# Shaping a minibinder to a HEPN domain protein

The target is the RiboL-PSP-HEPN domain-containing protein of Rhizobium loti.

Target sequence: MEQDISLFILAAAKFEFFLVNRDIRFAHVTNVRGIRAVTGVNWSVIAVDVENRFPFASFDFAGRGILIFKETVPQYLTVAWGGALKWDSDNVPIDSWDRLLARSYAQLRNNVAHGNKHQMPAPFTYQRTLEFLPAGHALMDFVATQVFDEADWNTPIFN

Starting minibinder: MSEEEKKVLIKELKFQIKLYENRIKVVKEAHKNGDMTPEDFEFALDYLEDVIDSFEYGIELLEQ

Backbone model:
């Protein structure tokens, strides 16, 4: 189970690398003369390409194994009044690829990347992360292979 | 997961860390040369260190 989190972290890194190397428009960059540093993924730009090939309104989310991202947003950790940590959700409707990628998927990635705190408040649940991991892999694979025609995006670097 | 598979995955995560450490070097050099505002430098550095932390977390999980 912890190994599934490590697999996801690595897959997400390869997915991000693939996207920003395919088209620099898919990256947020800090662009100073002669220097460009990638500071994130531009999900809104990517979502346009996804929508053009696979319109959101008619997409088979259940058949692709990503329905959970449309129906629920992963909870996110906030600082409550008085400094205590709490899990929160804004329940924003996921009605576009932009929201699915930028709100639902990106929140899962952030939660996994920062969810190694052993003493998290009780609302954070290990089970909820496990529910989203298979869908996260399915989403990354769908985008890379079906939208951008890249079958090799997650190929191991080492033997 | 077999021990051999864990070793490969750890090696891949360490490779990712080195890639991101190299990006940090580029950003630090740009900052030294005055090619980057303090705000942009802090934002980029925070992002890159955050990503490295996630890879280190992934390695920790495989080694326990």
């Amino acid at each position: 189970m912890e190994q599934d989190i490590s697999l996801f972290i690595l897959a997400a890194a390869k997915f991000e690398f693939f996207l920003v190397n395919r088209d620099i428009r898919f990256a947020h960059v800090t662009n100073v003369r002669g220097i460009r540093a990638v500071t994130g993924v531009n999900w809104s730009v990517i979502a346009v390409d996804v929508e053009n090939r696979f319109p959101f309104a008619s997409f088979d989310f259940a058949g692709r194994g990503i329905l959970i991202f449309k129906e629920t947003v992963p909870q996110y950790l906030t600082v409550a009044w008085g400094g205590a940590l709490k899990w929160d959700s804004d329940n924003v409707p996921i009605d576009s690829w932009d929201r699915l990628l930028a709100r639902s998927y990106a929140q899962l990635r952030n939660n996994v990347a920062h969810g190694n705190k052993h003493q998290m408040p009780a609302p954070f649940t290990y089970q909820r992360t496990l529910e989203f991991l298979p869908a996260g892999h399915a989403l990354m694979d769908f985008v890379a292979t079906q939208v951008f025609d890249e079958a090799d995006w997650n190929t191991p670097i080492f033997n | 997961m077999s021990e051999e598979e864990k070793k490969v995955l750890i090696k891949e995560l360490k490779f990712q860390i080195k890639l991101y450490e190299n990006r940090i070097k580029v950003v630090k050099e740009a900052h030294k040369n005055g090619d980057m505002t303090p705000e942009d430098f802090e934002f980029a550095l925070d992002y890159l260190e955050d990503v490295i932390d996630s890879f280190e977390y992934g390695i920790e999980l495989l080694e326990q």

All structures and binding effects here are computed predictions, not experimental findings.

## The target's tail and first helix

The first step makes F15V and R23M in the binder's first helix. Phe15 rests against Ile157 and Phe158 in the target's tail, while Arg23 grazes target Phe17 and Val38. With these edits, engagement will likely be greatly impaired. No reliable bound arrangement emerges, and the starting design remains the current lead. Valine may be too short to cover the tail, though neither edit is tested alone.

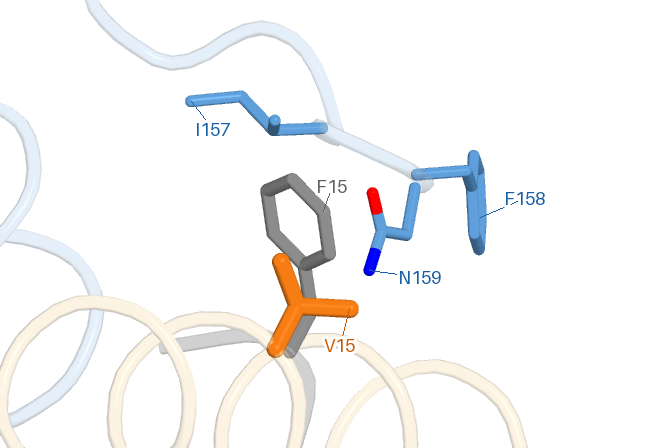
F15V, with the old side chain gray, the new one orange, and target Ile157, Phe158 and Asn159 blue. Throughout, dashed lines are the polar contacts of just the one model drawn; the discussion ignores those that don't recur across predictions.

Next come Q16M and Q64R. Binder Gln16 brushes target Leu10, Ala13 and Ile157, and the terminal Gln64 just reaches target Glu2. Probably, the pair leaves the binder holding more tightly, and both edits are kept. Met16 settles against target Ala13, while Arg64 forms a salt bridge with Glu2. Either nonpolar contact or charge pairing could contribute.

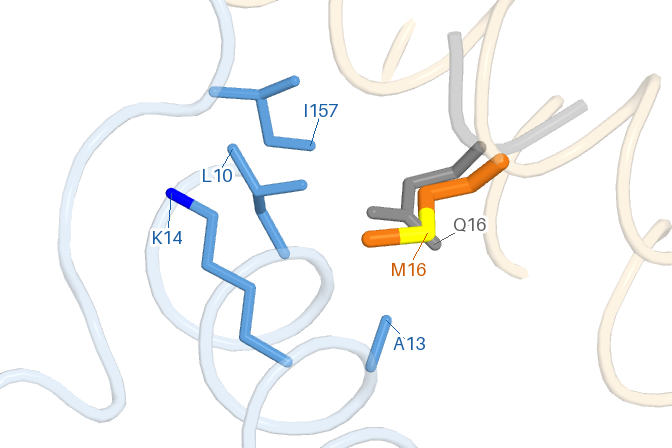
Q16M beside target Leu10, Ala13, Lys14 and Ile157.

E12T and S54V alter one residue in each binder helix. Glu12 pairs with target Lys14, hydrogen-bonds to the Ile157 backbone and lies against Leu10 and the tail; Ser54 meets target Ala113. The variant is predicted to fall far short of the current lead and is dropped. It yields no dependable complex. Threonine lacks glutamate's reach and charge, but valine may also fit poorly.

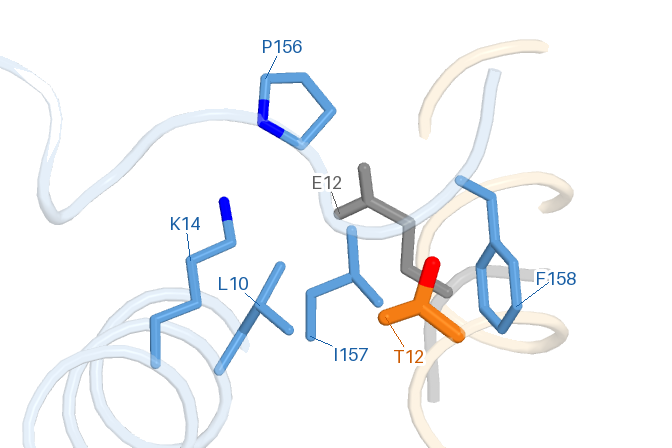
E12T with target Leu10, Lys14, Pro156, Ile157 and Phe158.

The next step combines L13H and F55L. Binder Leu13 touches target Leu10, and Phe55 covers target Ile9 and Ala13. This variant is thought to be far better able to bind, and becomes the current lead. His13 hydrogen-bonds to both backbone and side chain of target Ser6, while Leu55 adds Leu10 to its position's contacts. Nearby, binder Met16 gains target Phe17, and binder Tyr20 trades a hydrogen bond with target Glu16 for one with the Ala13 backbone. Together, a polar anchor and a smaller hydrophobe may seat the helices better.

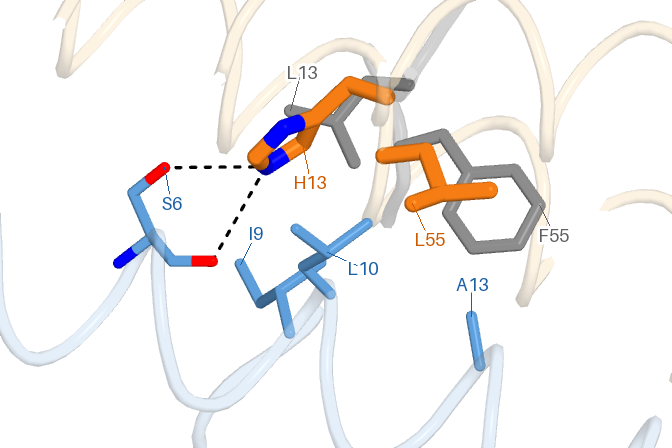
F55L and L13H against target Ser6, Ile9, Leu10 and Ala13.

## The polar margins

S54H and Y57Q change the binder's second helix, where Ser54 meets target Ala113 and Tyr57 lies over target Gly115 and Asn116. On this prediction, binding would be little different, and neither edit is kept. His54 touches target Asn110 and Ala113, and Gln57 moves to target Lys117, suggesting that this edge accepts alternative contacts.

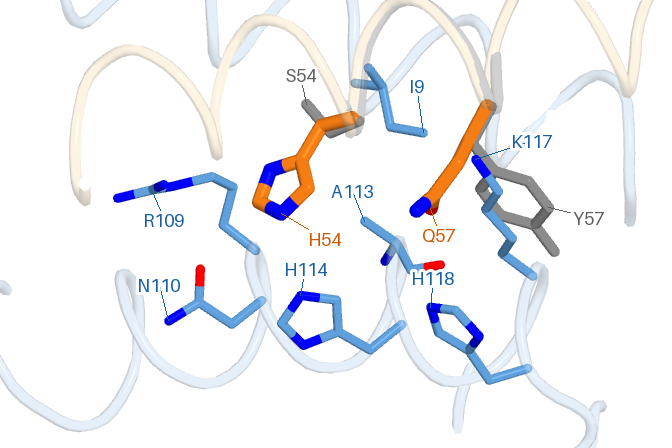
Y57Q and S54H near target Asn110, Ala113 and Lys117.

R23Q and D35A follow. Binder Arg23 now lies across target Phe17, Val20 and Val38 and hydrogen-bonds to Asn21. In the binder's loop, Asp35 touches target Val32 and pairs with Arg33. According to the prediction, the variant binds about as well as the current lead, which stays. Both new residues make only glancing contact, so the lost polar links may be worth little, as is common where water competes.

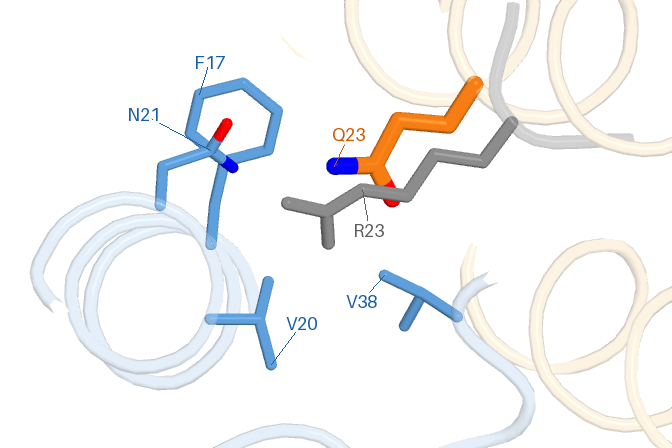
R23Q with target Phe17, Val20, Asn21 and Val38.

## Around target Leu10 and Ile157

E12Y and H13N replace binder Glu12, the partner of target Lys14 and the tail, and His13, the partner of target Ser6. If the binder takes on both, its engagement will likely be impaired, so they are set aside. Tyr12 still reaches the tail but exchanges the salt bridge for a hydrogen bond, and Asn13 loses Ser6. Either loss could explain the decline.

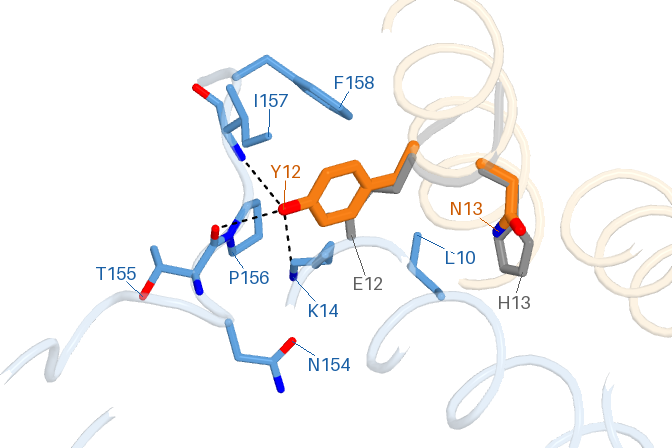
E12Y and H13N near target Leu10, Lys14, Thr155 and Ile157.

The following step makes V27R and L55V. Binder Val27 skims target Ala37 and Val38, while Leu55 nestles among target Ile9, Leu10 and Ala13. The pair probably loosens binding and is dropped. Both replacements scarcely reach the target. Valine seems too short at position 55, and a new salt bridge from binder Asp50 to target Arg109 does not rescue the design.

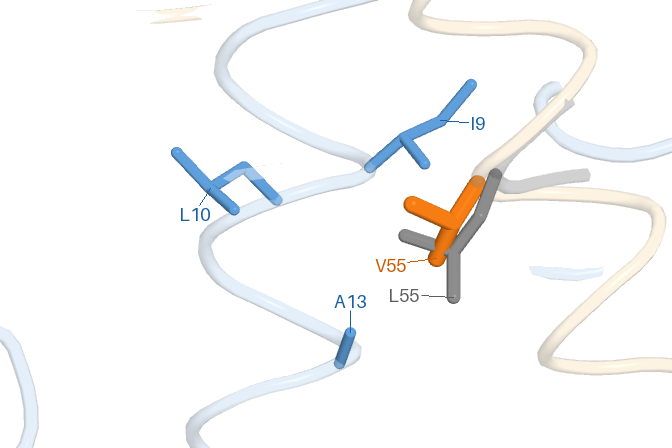
L55V facing target Ile9, Leu10 and Ala13.

F15Y and N33K alter binder Phe15, on target Ile157 and Phe158, and Asn33, which brushes target Arg33. In predicted standing, the variant roughly matches the current lead and is not adopted. Tyr15 keeps both tail contacts, and Lys33 only grazes target Ile35. The retained aromatic ring apparently does the same job.

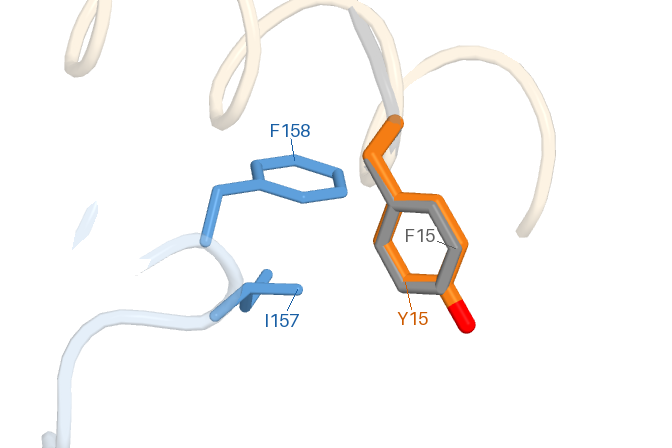
F15Y beside target Ile157 and Phe158.

## The target's strands and neighboring helix

Next are K6R and Y47F. Binder Lys6 lightly touches target Gln3; Tyr47 hydrogen-bonds to target Glu16 and lies against Gly40 and Val41. The variant is thought to be less able to bind and is discarded. Arg6 finds no lasting partner. Phe47 stays on the strand but lacks the hydroxyl that bonded to Glu16, a plausible cause of the decline.

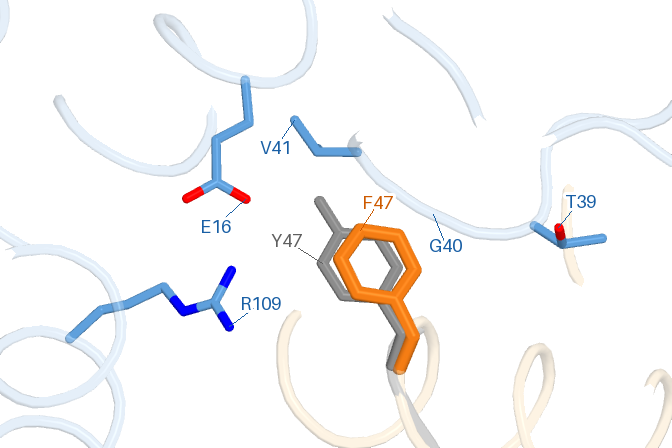
Y47F with target Glu16, Thr39, Gly40 and Val41.

V26I and R64E change binder Val26, against target Ala37, and Arg64, paired with target Glu2. On this prediction, binding would hardly change, and the current lead stays. Ile26 keeps its contact, while Glu64 has no stable partner. Tolerance of this charge reversal suggests that the terminal salt bridge contributes little.

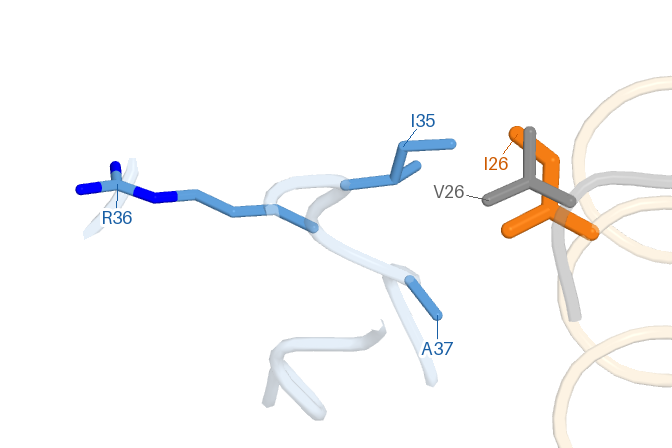
V26I beside target Ile35, Arg36 and Ala37.

A44N and L55W enlarge two residues of the binder's second helix. Ala44 touches target Thr39, and Leu55 meets target Ile9, Leu10 and Ala13. According to the prediction, the variant binds far worse than the current lead, and it is dropped. With no trustworthy complex to inspect, crowding by tryptophan or asparagine is only a possibility.

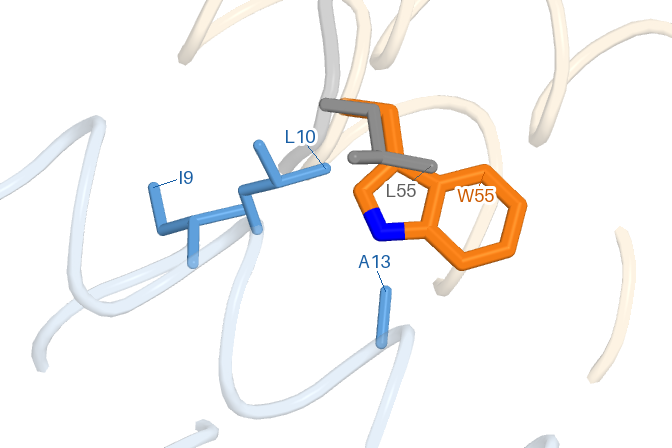
L55W with target Ile9, Leu10 and Ala13.

R23F and A30V return to the binder's first helix. Arg23 spans target Phe17, Val20 and Val38 and bonds to Asn21, while Ala30 has no consistent contact. With these edits, engagement will likely be enhanced, and both enter the current lead. Phe23 keeps the nonpolar contacts without the hydrogen bond, and Val30 reaches target Ala37. Hydrophobic side chains appear to suit this surface, though their shares of the gain are unknown.

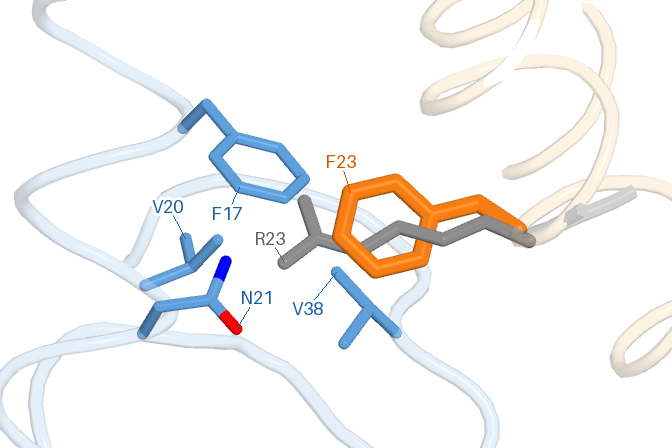
R23F among target Phe17, Val20, Asn21 and Val38.

## Along the target's first helix

F15M and M16F swap neighboring binder residues: Phe15 on the target's tail, and Met16 on target Ala13, Lys14 and Phe17. The swap probably leaves binding about as tight and is not kept. Met15 touches only target Ile157, while Phe16 reaches Lys14, Phe17 and Ile157. Binder Glu12 loses its hold on Ile157, so gains and losses may cancel.

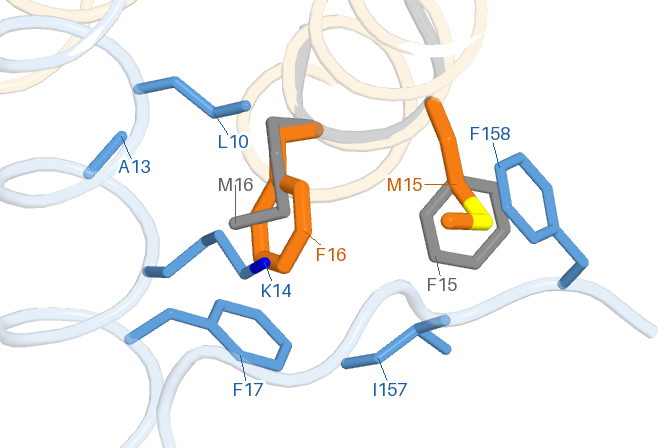
M16F and F15M near target Lys14, Phe17, Ile157 and Phe158.

H13Y and L61T replace binder His13, bonded to target Ser6, and Leu61, which leans on target Glu2 and Ile5. The pair is expected to underperform the current lead and is set aside. Tyr13 keeps the bond to the Ser6 backbone but not to its side chain, and Thr61 makes only faint contact. Binder Gly58 and Leu62 also lose Ser6, suggesting that this end of the interface loosens.

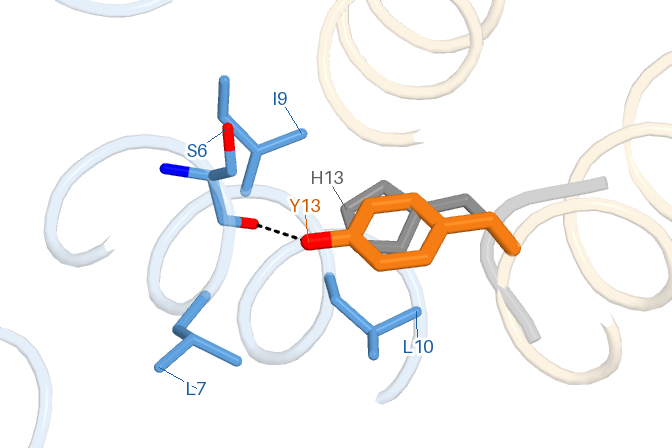
H13Y beside target Ser6, Leu7, Ile9 and Leu10.

M16L and S54V change binder Met16, along target Ala13, Lys14 and Phe17, and Ser54, against target Ile9 and Ala113. This variant is thought to be far less able to bind and is dropped. Leu16 merely skims the target. Val54 keeps its position's contacts, but binder Tyr20 and Leu55 lose their packing against target Ala13 and Leu10, respectively. Branching at either site may disturb the seating of the helices. Both steps containing S54V fare very poorly, although neither isolates it.

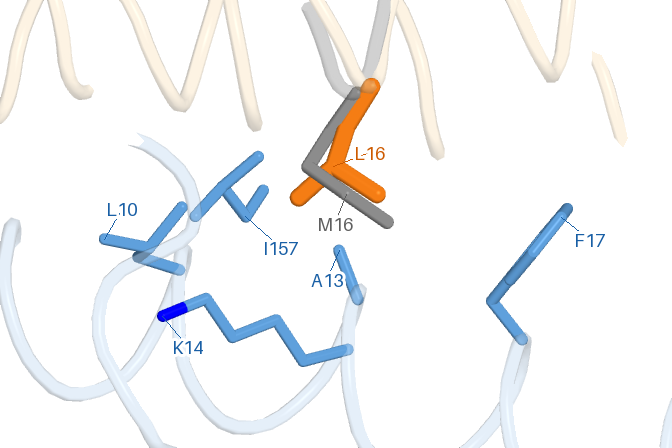
M16L with target Leu10, Ala13, Lys14 and Phe17.

## The whole interface

The best design carries L13H, Q16M, R23F, A30V, F55L and Q64R. Its interface is modelled with confidence, and it is predicted to bind far better than the start.

Final sequence: MSEEEKKVLIKEHKFMIKLYENFIKVVKEVHKNGDMTPEDFEFALDYLEDVIDSLEYGIELLER

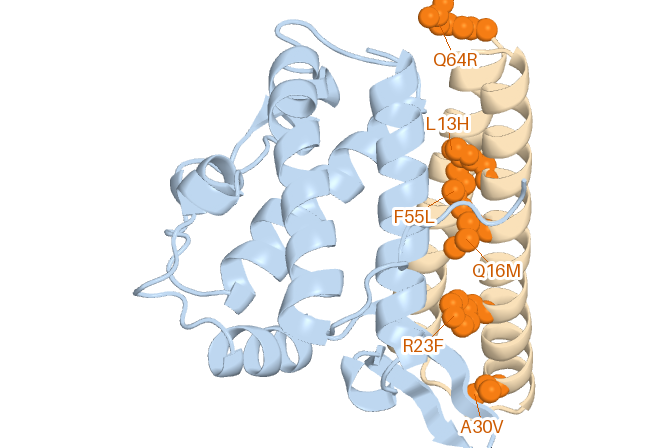
The final complex, with the target pale blue, the binder pale orange and side chains that differ from the start as orange spheres.

Because the edits come in pairs, preferences at single positions are inferences. The predictions favor three polar anchors on the binder: Glu12 for target Lys14 and the tail backbone, His13 for target Ser6, and Tyr47 for target Glu16.

Around them, they favor nonpolar side chains of suitable shape. These are leucine at binder position 55 for target Ile9, Leu10 and Ala13, methionine at 16 along the same helix, and phenylalanine at 23 with valine at 30 for the surface from target Phe17 to Ala37. The target's tail accepts phenylalanine or tyrosine at binder position 15, or methionine when phenylalanine sits at 16.

The predictions disfavor variants that replace the anchors, shrink or greatly enlarge binder Leu55, or put branched aliphatic residues at 15, 16 or 54. The outlying salt bridges from binder positions 35 and 64 appear dispensable.